# Reading a Nanobody Interface on a DUF1488 Protein, One Variant at a Time

The target was a DUF1488 family protein from Alcaligenaceae, a family named for a domain of unknown function. The sequence shown may be only one domain of it.

Target sequence: MGVDESVKYQISPARIIFSFHTAENQKVIAQVSLYALERLVGRELRNADMCLEAYVLHKEAIHSVVLDRRGTSDSELITVTLPDVLKIKLTANEASLDAS

The site combined a helical face, running roughly from Asp49 to His63, with a short strand, Glu5 to Lys8. The helical face mixed greasy residues (Leu52, Val56, Leu57) with acids (Asp49, Glu53, Glu60). The binder was a nanobody, which reached this surface mainly through its three variable loops, CDR1 to CDR3. Residues were counted straight along each chain, not by an antibody scheme.

Starting nanobody: QVQLVESGGGVVQAGGSLRLSCAASGSIDRIVQMAWYRQAPGNVRRLVAAISLRMGITNYEDSVRGRFTISRDNAENTVSLQMNSLKPEDTAIYYCNVIAWLPDWGEFRESWGQGTQVTVSS

Folding the sequences together gives this model.
């Protein structure tokens, strides 16, 4: 069985709340905003199913942001937001340039 | 439960091409993503490419972008990974992965293939 992570879509504001385990087997709970998800996939997300699909598609990058930020922030609930997603895209562009 | 059957692994020279295939069967109506992961010796399993089934959007690891193409067959139960311009660092065990959404539990459920070895020689 793969790791089945807890995930839920929540309104007001629209977001995905999720949990996962670190390599040290610590459970982390975090969330990602609708706008961050829309930026990651490049389209409007109009319902919960689309948001869940977008989360799953970019799950590893979203988790990486959470892990990076929890190392600089003690105990607060982390929300992956549009600024965090913009950092992901900048890093991807640098990697693409290196691969060329 | 989703059963996965992988094929297409093997040994190929650097610069060559290989095509992996993964057929899904069983309880497939809840699948939301199909993907390929790989694991080199001594490393963690990492995403190579994923495709969302309803939206048709792909996501690629940066090191394979432009060289690898994930695609879904018209039958909707098979995902393929076309690997071109292969490099020795692409050597790994490649695993097929599917994610299903279980709304009654509010959970995703993962299923994994057995893995297929891809070896790229210099």
């Amino acid at each position: 069985m793969g790791v089945d992570e807890s995930v839920k879509y929540q309104i007001s504001p629209a977001r995905i709340i999720f949990s996962f385990h670190t390599a040290e087997n610590q459970k982390v709970i975090a969330q990602v905003s609708l706008y961050a998800l829309e930026r990651l996939v490049g389209r409007e997300l109009r319902n919960a199913d689309m948001c869940l699909e977008a989360y799953v598609l970019h799950k590893e990058a979203i988790h990486s942001v959470v892990l990076d930020r929890r190392g600089t922030s003690d105990s607060e609930l982390i929300t992956v937001t549009l600024p965090d997603v913009l950092k992901i895209k900048l890093t991807a562009n640098e990697a693409s340039l290196d691969a060329s | 439960q989703v059963q996965l059957v992988e094929s297409g692994g093997g040994v190929v020279q650097a610069g060559g091409s290989l095509r992996l295939s993964c057929a899904a069967s069983g309880s497939i109506d809840r699948i939301v993503q199909m993907a390929w992961y790989r694991q080199a010796p001594g490393n963690v399993r990492r995403l190579v490419a994923a495709i969302s089934l309803r939206m048709g959007i792909t996501n690629y690891e940066d090191s394979v972008r432009g060289r690898f193409t994930i695609s879904r067959d018209n039958a909707e139960n098979t995902v393929s990974l076309q690997m071109n311009s292969l490099k020795p660092e692409d050597t790994a065990i490649y695993y097929c992965n599917v994610i299903a959404w279980l709304p009654d539990w509010g959970e995703f459920r993962e299923s994994w293939g057995q893995g297929t070895q891809v070896t790229v020689s210099s």

Every structure here was modelled, and whether a substitution helped or hurt binding was likewise a computed prediction that no experiment has checked.

## CDR2 beside Leu57, and the CDR3 tip

The starting design was the first current lead. In it, the side chain of binder Asn59, in CDR2, hydrogen-bonded to the backbone of target Leu57 and packed against Leu57 and His58. The first variant changed Asn59 to His. It was expected to reduce affinity by a large margin, so the lead stayed. The model gave no pose firm enough to read new contacts from. Histidine's bulkier ring may not have fitted where the compact asparagine amide did.

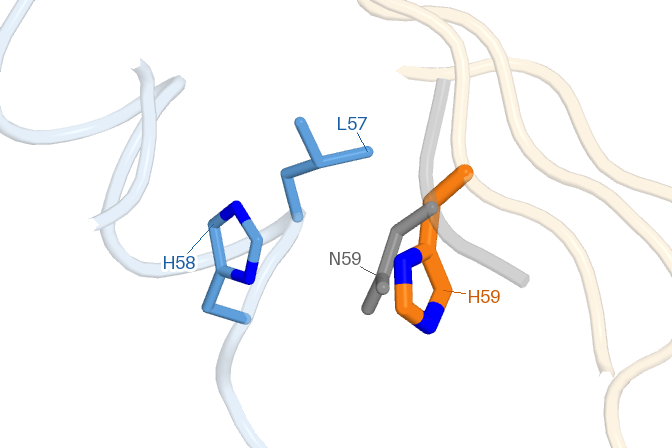
Asn59 to His, with the old side chain in gray, the new one in orange and target residues Leu57 and His58 in blue. In every panel, a dashed line is a polar contact in that particular model; the description keeps to bonds found in a majority of the models.

The next variant moved to CDR3, where Gly106 only brushed target Ser6 and Val7. The substitution was Gly106 to Ser. Predicted binding was essentially unchanged, and the lead was kept. The backbone of Ser106 now hydrogen-bonded to the backbone of Val7, and binder Val32 gained packing on Val56, while Asp62 lost its contact with Ala92. Those small gains and losses may simply have offset one another.

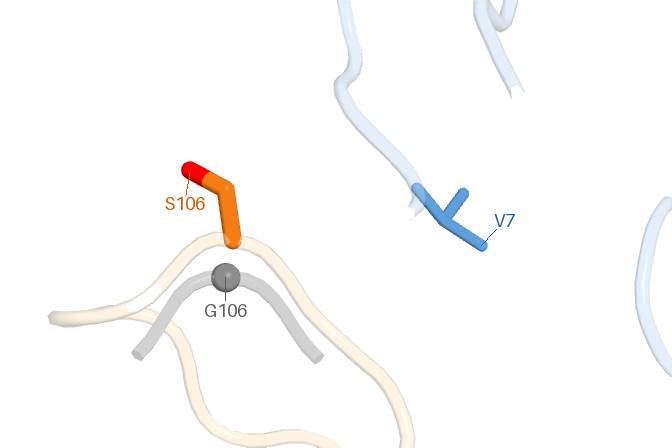
Gly106 to Ser, beside target Val7.

Back in CDR2, Ala50 sat lightly against target Leu57. This variant replaced Ala50 with Thr. It scored far below the current lead, which therefore stood. No reliable pose came out of the model. Threonine is larger and more polar than alanine, and there may have been little room for either property here.

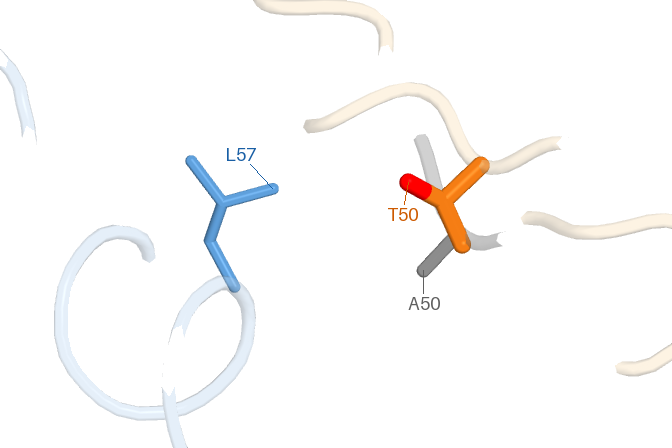
Ala50 to Thr, beside target Leu57.

## Loops changed together

Three substitutions then arrived at once: Met55 to Leu, Trp101 to Ala and Arg109 to Tyr. In the lead, Met55 packed against target Met50, Glu53 and Ala54, and its backbone hydrogen-bonded to Glu53. Trp101 lay on Leu52, and Arg109 had no lasting contact. The combination was predicted to destabilize the complex severely, and the lead did not change. With no dependable pose, the damage could not be assigned to any one substitution, though losing the large tryptophan surface was a plausible contributor.

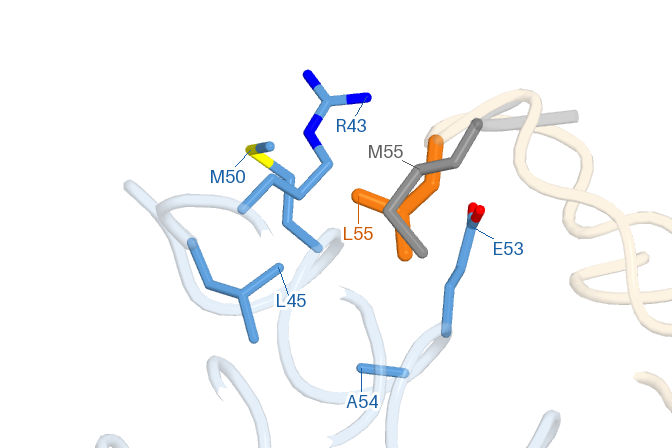
Met55 to Leu, with target residues Arg43, Leu45, Met50, Glu53 and Ala54.

Arg109 next changed alone, to Asn, again from a position without steady contact. Predicted binding came out level with the lead, which was retained. Asn109 touched nothing consistently either, and the one recorded loss was Asn59's packing on His58. A side chain that made no firm contact probably had little to lose.

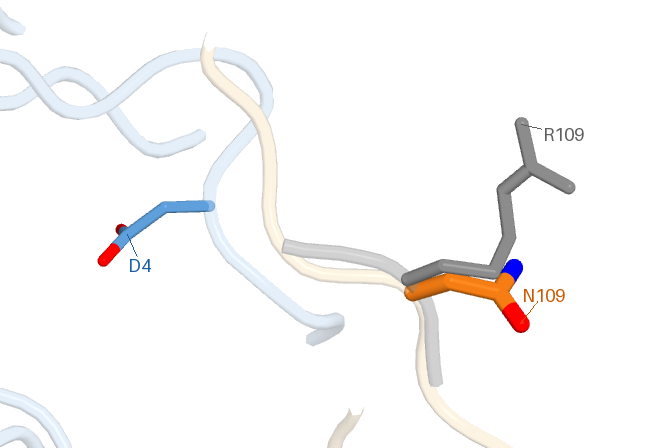
Arg109 to Asn, near target Asp4.

The following variant combined Val32 to Asn, Arg54 to Val and Arg109 to Lys. Arg54 was the busiest of the three, with salt bridges to target Asp49 and Glu53 and a backbone hydrogen bond to Glu53. Val32 merely grazed Glu53. Predicted binding was weaker, and the lead stayed put. The new contacts could not be read with confidence. Removing arginine's positive charge from an acidic patch was a likely cost, but the three changes were never separated.

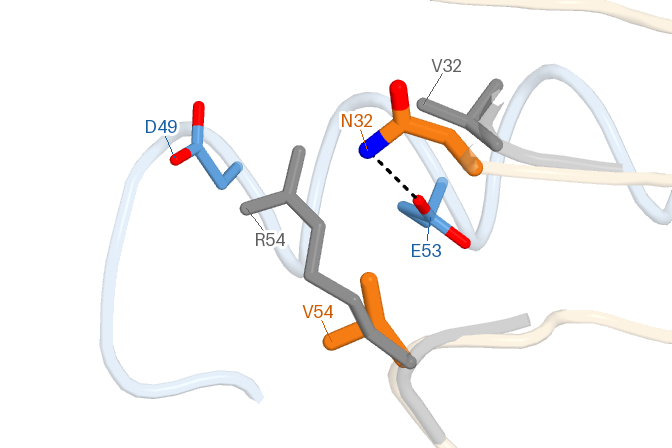
Arg54 to Val and Val32 to Asn, near target Asp49 and Glu53.

## CDR1 over Val56, and the CDR3 stretch

In CDR1, Gln33 packed against target Val56, and its side chain hydrogen-bonded to the backbone of Leu57. The variant swapped Gln33 for Val. It was expected to enhance affinity, and it became the current lead. Val33 kept the packing on Val56 but gave up the hydrogen bond, while binder Trp112 picked up a contact with target Met1. A greasy side chain may simply have suited the greasy Val56 better than a polar amide.

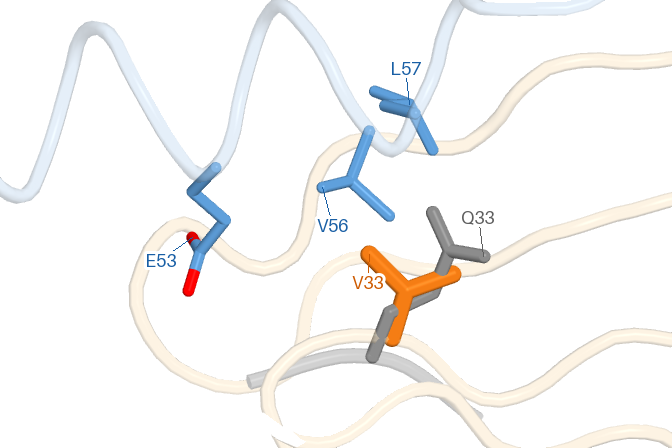
Gln33 to Val, with target residues Glu53, Val56 and Leu57.

On that new lead, three CDR3 positions changed together: Pro103 to Arg, Gly106 to Leu and Glu110 to Asn. Pro103 had no steady contact, Gly106 shared a backbone hydrogen bond with Val7, and Glu110 formed a salt bridge with target Lys59. The trio scored above the lead and replaced it. Arg103 still touched nothing lasting, Leu106 kept the backbone bond, and Asn110 only skimmed Asp4 and Lys59. Val32 gained packing on Glu53, while Phe108 lost Leu52. The contacts did not explain the gain, since a salt bridge had gone, and no single change could claim it.

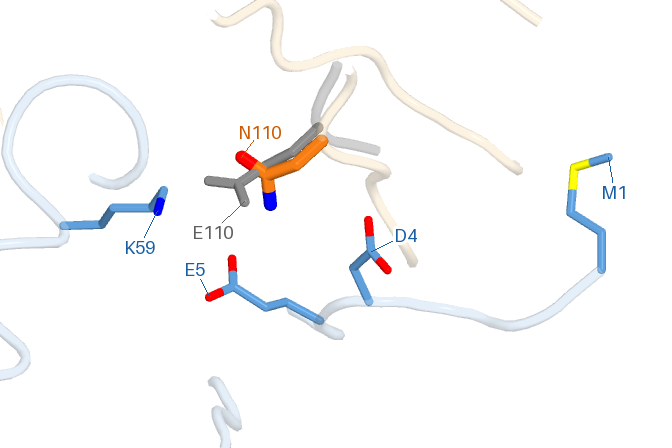
Glu110 to Asn, with target residues Met1, Asp4, Glu5 and Lys59.

## The CDR2 floor

The next variant carried Ile51 to Pro, Ile57 to Tyr and Arg109 to Thr. Ile57 packed against target Val41, Arg43 and Leu57, Ile51 lightly touched Leu57, and Arg109 brushed Val3 and Asp4. Predicted binding was far weaker, and the lead was untouched. The whole pose shifted: Tyr57 kept only Leu57, and Tyr37 lost its hydrogen bond to Glu60, although Arg30 gained a salt bridge with Asp49. Proline's rigid backbone and tyrosine's bulk could each have forced the shift.

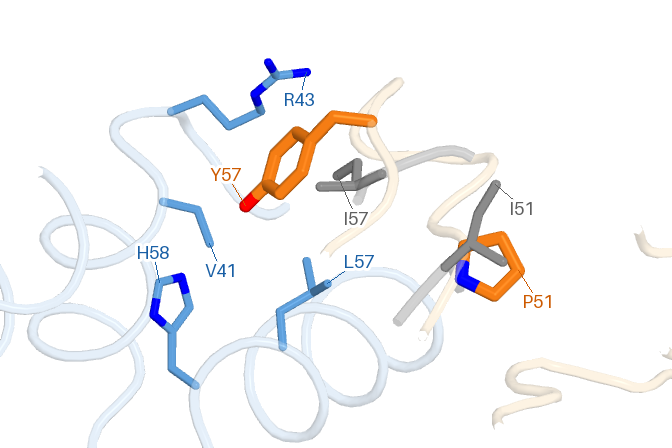
Ile57 to Tyr and Ile51 to Pro, with target residues Val41, Arg43, Leu57 and His58.

Another triple followed: Ile57 to Ala, Asn59 to Asp and Phe108 to Val. Ile57 and Asn59 held the contacts already described, and Phe108 packed against Glu5, Val7, Tyr55, Val56 and Lys59 while its backbone bonded to that of Glu5. This variant was predicted to destabilize the complex, so the lead carried on. Ala57 barely reached Val41 and Leu57, Asp59 lost its bond to the Leu57 backbone, and Val108 kept only its backbone bond. Smaller side chains had probably left greasy surface uncovered, though the shares of blame stayed unknown.

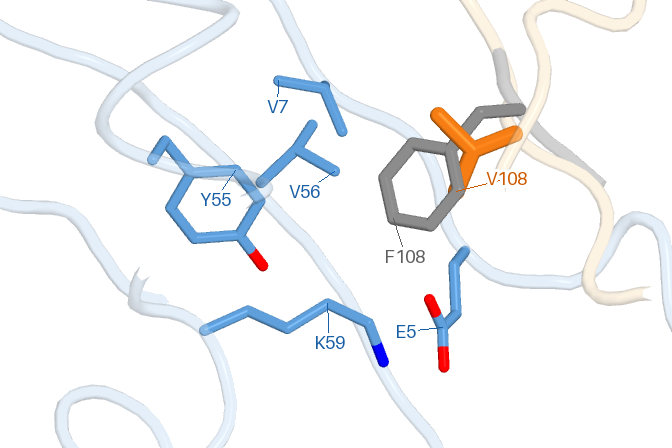
Phe108 to Val, with target residues Glu5, Val7, Tyr55, Val56 and Lys59.

Then came Ile51 to Val, Met55 to Leu and Leu102 to Phe. Met55 now packed against Leu45 as well as Met50, Glu53 and Ala54, while Leu102 had no steady contact. The variant was expected to reduce affinity, and it was set aside. Leu55 actually listed more contacts, adding Arg43, and Arg103 formed a salt bridge with Asp49. But Ser52 lost its hydrogen bond to Glu53, and Val33 lost Leu57. Those losses may have outweighed the gains.

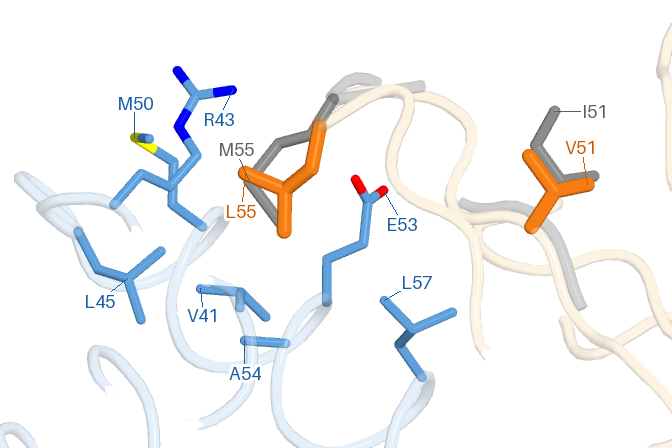
Met55 to Leu and Ile51 to Val, with target residues Val41, Arg43, Leu45, Met50, Glu53, Ala54 and Leu57.

## The CDR3 edge along the strand

Phe108 was then changed by itself, to Tyr, from the same broad set of contacts. Predicted binding was stronger, and this variant became the current lead. Tyr108 kept the backbone bond to Glu5 and the packing on Glu5, Val7 and Lys59, but no longer packed against Tyr55 or Val56, while Trp101 gained Val56. The added hydroxyl may have suited a spot bordered by charged side chains.

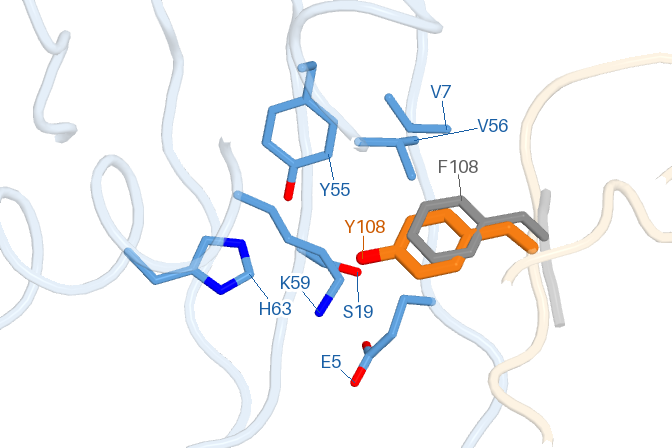
Phe108 to Tyr, with target residues Glu5, Val7, Ser19, Tyr55, Val56, Lys59 and His63.

The next variant joined Val32 to Ile, Leu102 to Phe and Glu107 to Met. Val32 packed against Glu53 and Val56, Leu102 against Asp4, and Glu107 sat close to Asp4, negative beside negative. The result was a virtual tie, and the lead held. Ile32 preserved both contacts, Phe102 lost Asp4, and Met107 packed against Glu5 and Ser6. Gains and losses again seemed to balance.

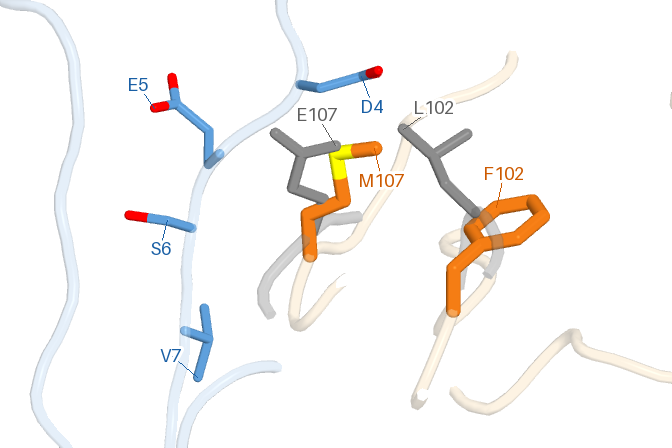
Glu107 to Met and Leu102 to Phe, with target residues Asp4, Glu5, Ser6 and Val7.

## Glu53, Val56 and the strand

Val32 returned alone, this time to Leu, from its packing on Glu53 and Val56. The variant scored below the current lead, which remained in place. Leu32 only grazed both residues, and Trp101 lost Val56, even as Tyr108 gained contacts with Glu5, Tyr55 and Val56. Leucine's different shape may have fitted this spot less snugly than valine.

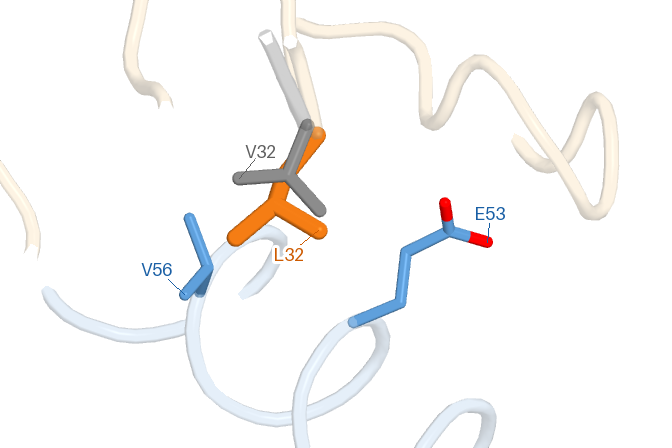
Val32 to Leu, with target residues Glu53 and Val56.

In CDR2, Ser52 hydrogen-bonded to Glu53 and packed against Glu53 and Leu57. The substitution was Ser52 to Arg. It was expected to reduce affinity drastically, and the lead survived. No trustworthy pose emerged. Opposite charge alone evidently did not rescue it in the prediction; arginine's size was the likelier problem.

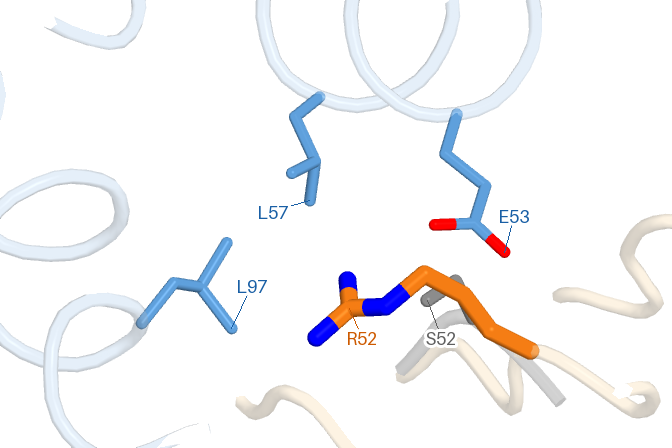
Ser52 to Arg, with target residues Glu53, Leu57 and Leu97.

Glu107, still facing the like-charged Asp4, was changed to Ser. Predicted binding hardly moved, and the lead was kept. Ser107 lightly touched Asp4, Glu5 and Ser6. The repulsion it removed was probably weak to begin with.

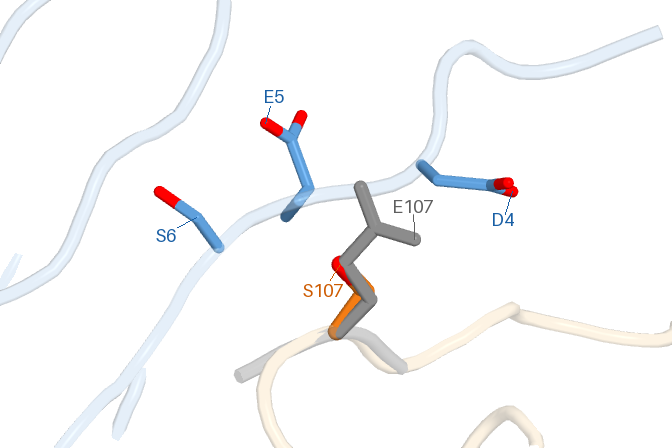
Glu107 to Ser, with target residues Asp4, Glu5 and Ser6.

Trp105, which held no steady contact, became Tyr. The two designs were predicted to be about equal, so the lead stayed. Tyr105 just brushed Val7 and Leu52, perhaps too faintly to matter.

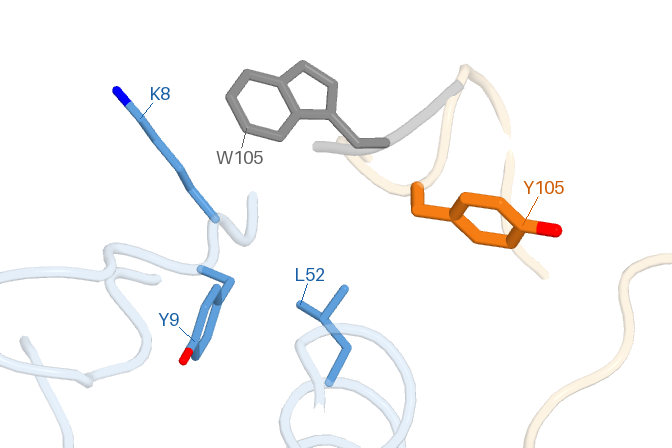
Trp105 to Tyr, with target residues Lys8, Tyr9 and Leu52.

Finally, Tyr108 was replaced by Val. Tyr108 had packed against Glu5, Val7 and Lys59, alongside its backbone bond to Glu5. Predicted binding was weaker, and the lead was not displaced. Val108 kept the backbone bond, Glu5 and Val7 but lost Lys59, and Trp101 lost Val56. Valine, with neither ring nor hydroxyl, probably covered too little surface.

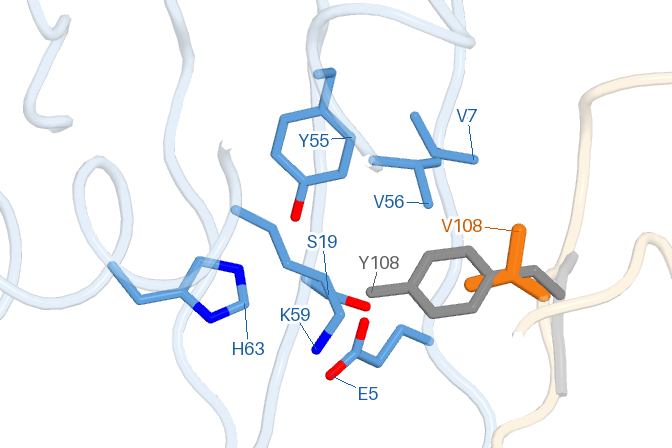
Tyr108 to Val, with target residues Glu5, Val7, Ser19, Tyr55, Val56, Lys59 and His63.

## The design that remained

The Tyr108 variant was therefore the best overall. It carried Gln33 to Val, Pro103 to Arg, Gly106 to Leu, Phe108 to Tyr and Glu110 to Asn, and was predicted to bind far more strongly than the start. Confidence in its modelled interface was moderate.

Final design: QVQLVESGGGVVQAGGSLRLSCAASGSIDRIVVMAWYRQAPGNVRRLVAAISLRMGITNYEDSVRGRFTISRDNAENTVSLQMNSLKPEDTAIYYCNVIAWLRDWLEYRNSWGQGTQVTVSS

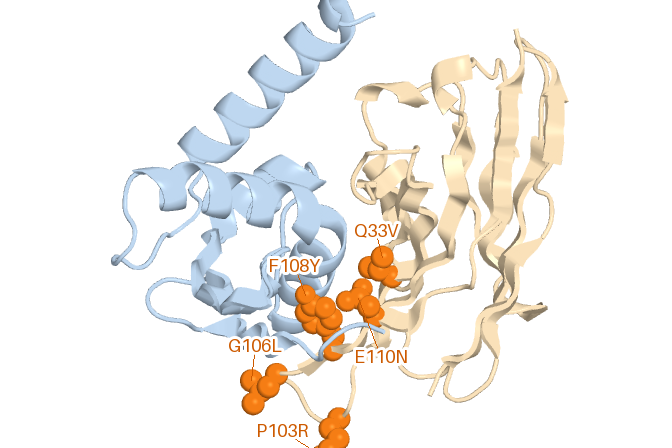
The whole final complex, with the target in pale blue, the binder in pale orange and the side chains that differ from the start as orange spheres.

## What this target wants from a binder

The predictions favored a compact, greasy CDR1 over Val56: valine at 33 rather than glutamine, and valine at 32 rather than leucine. Isoleucine at 32 appeared only in a neutral combination.

In CDR2, they favored keeping small residues at 50 and 52 and asparagine at 59, where the single changes to threonine, arginine and histidine were each heavily penalized. Arg54 faced Asp49 and Glu53, so a positive charge made sense there. Met55 and Ile57 filled greasy contacts. Every variant that altered 54, 55 or 57 was predicted to be worse, but always with other changes alongside, so those lessons remain tentative.

Along the strand, position 108 favored an aromatic side chain, tyrosine above phenylalanine, and valine scored worse than tyrosine in a direct comparison. The changes at 103, 106 and 110 helped as a set, and their separate worth is unknown. Positions 105 and 107 tolerated the single changes tried, as did 109 in the starting design, which makes them reasonable places to adjust other properties.

What the predictions warned against was bulk pushed into the tight CDR2 contacts, and shrinking the aromatic side chain at 108.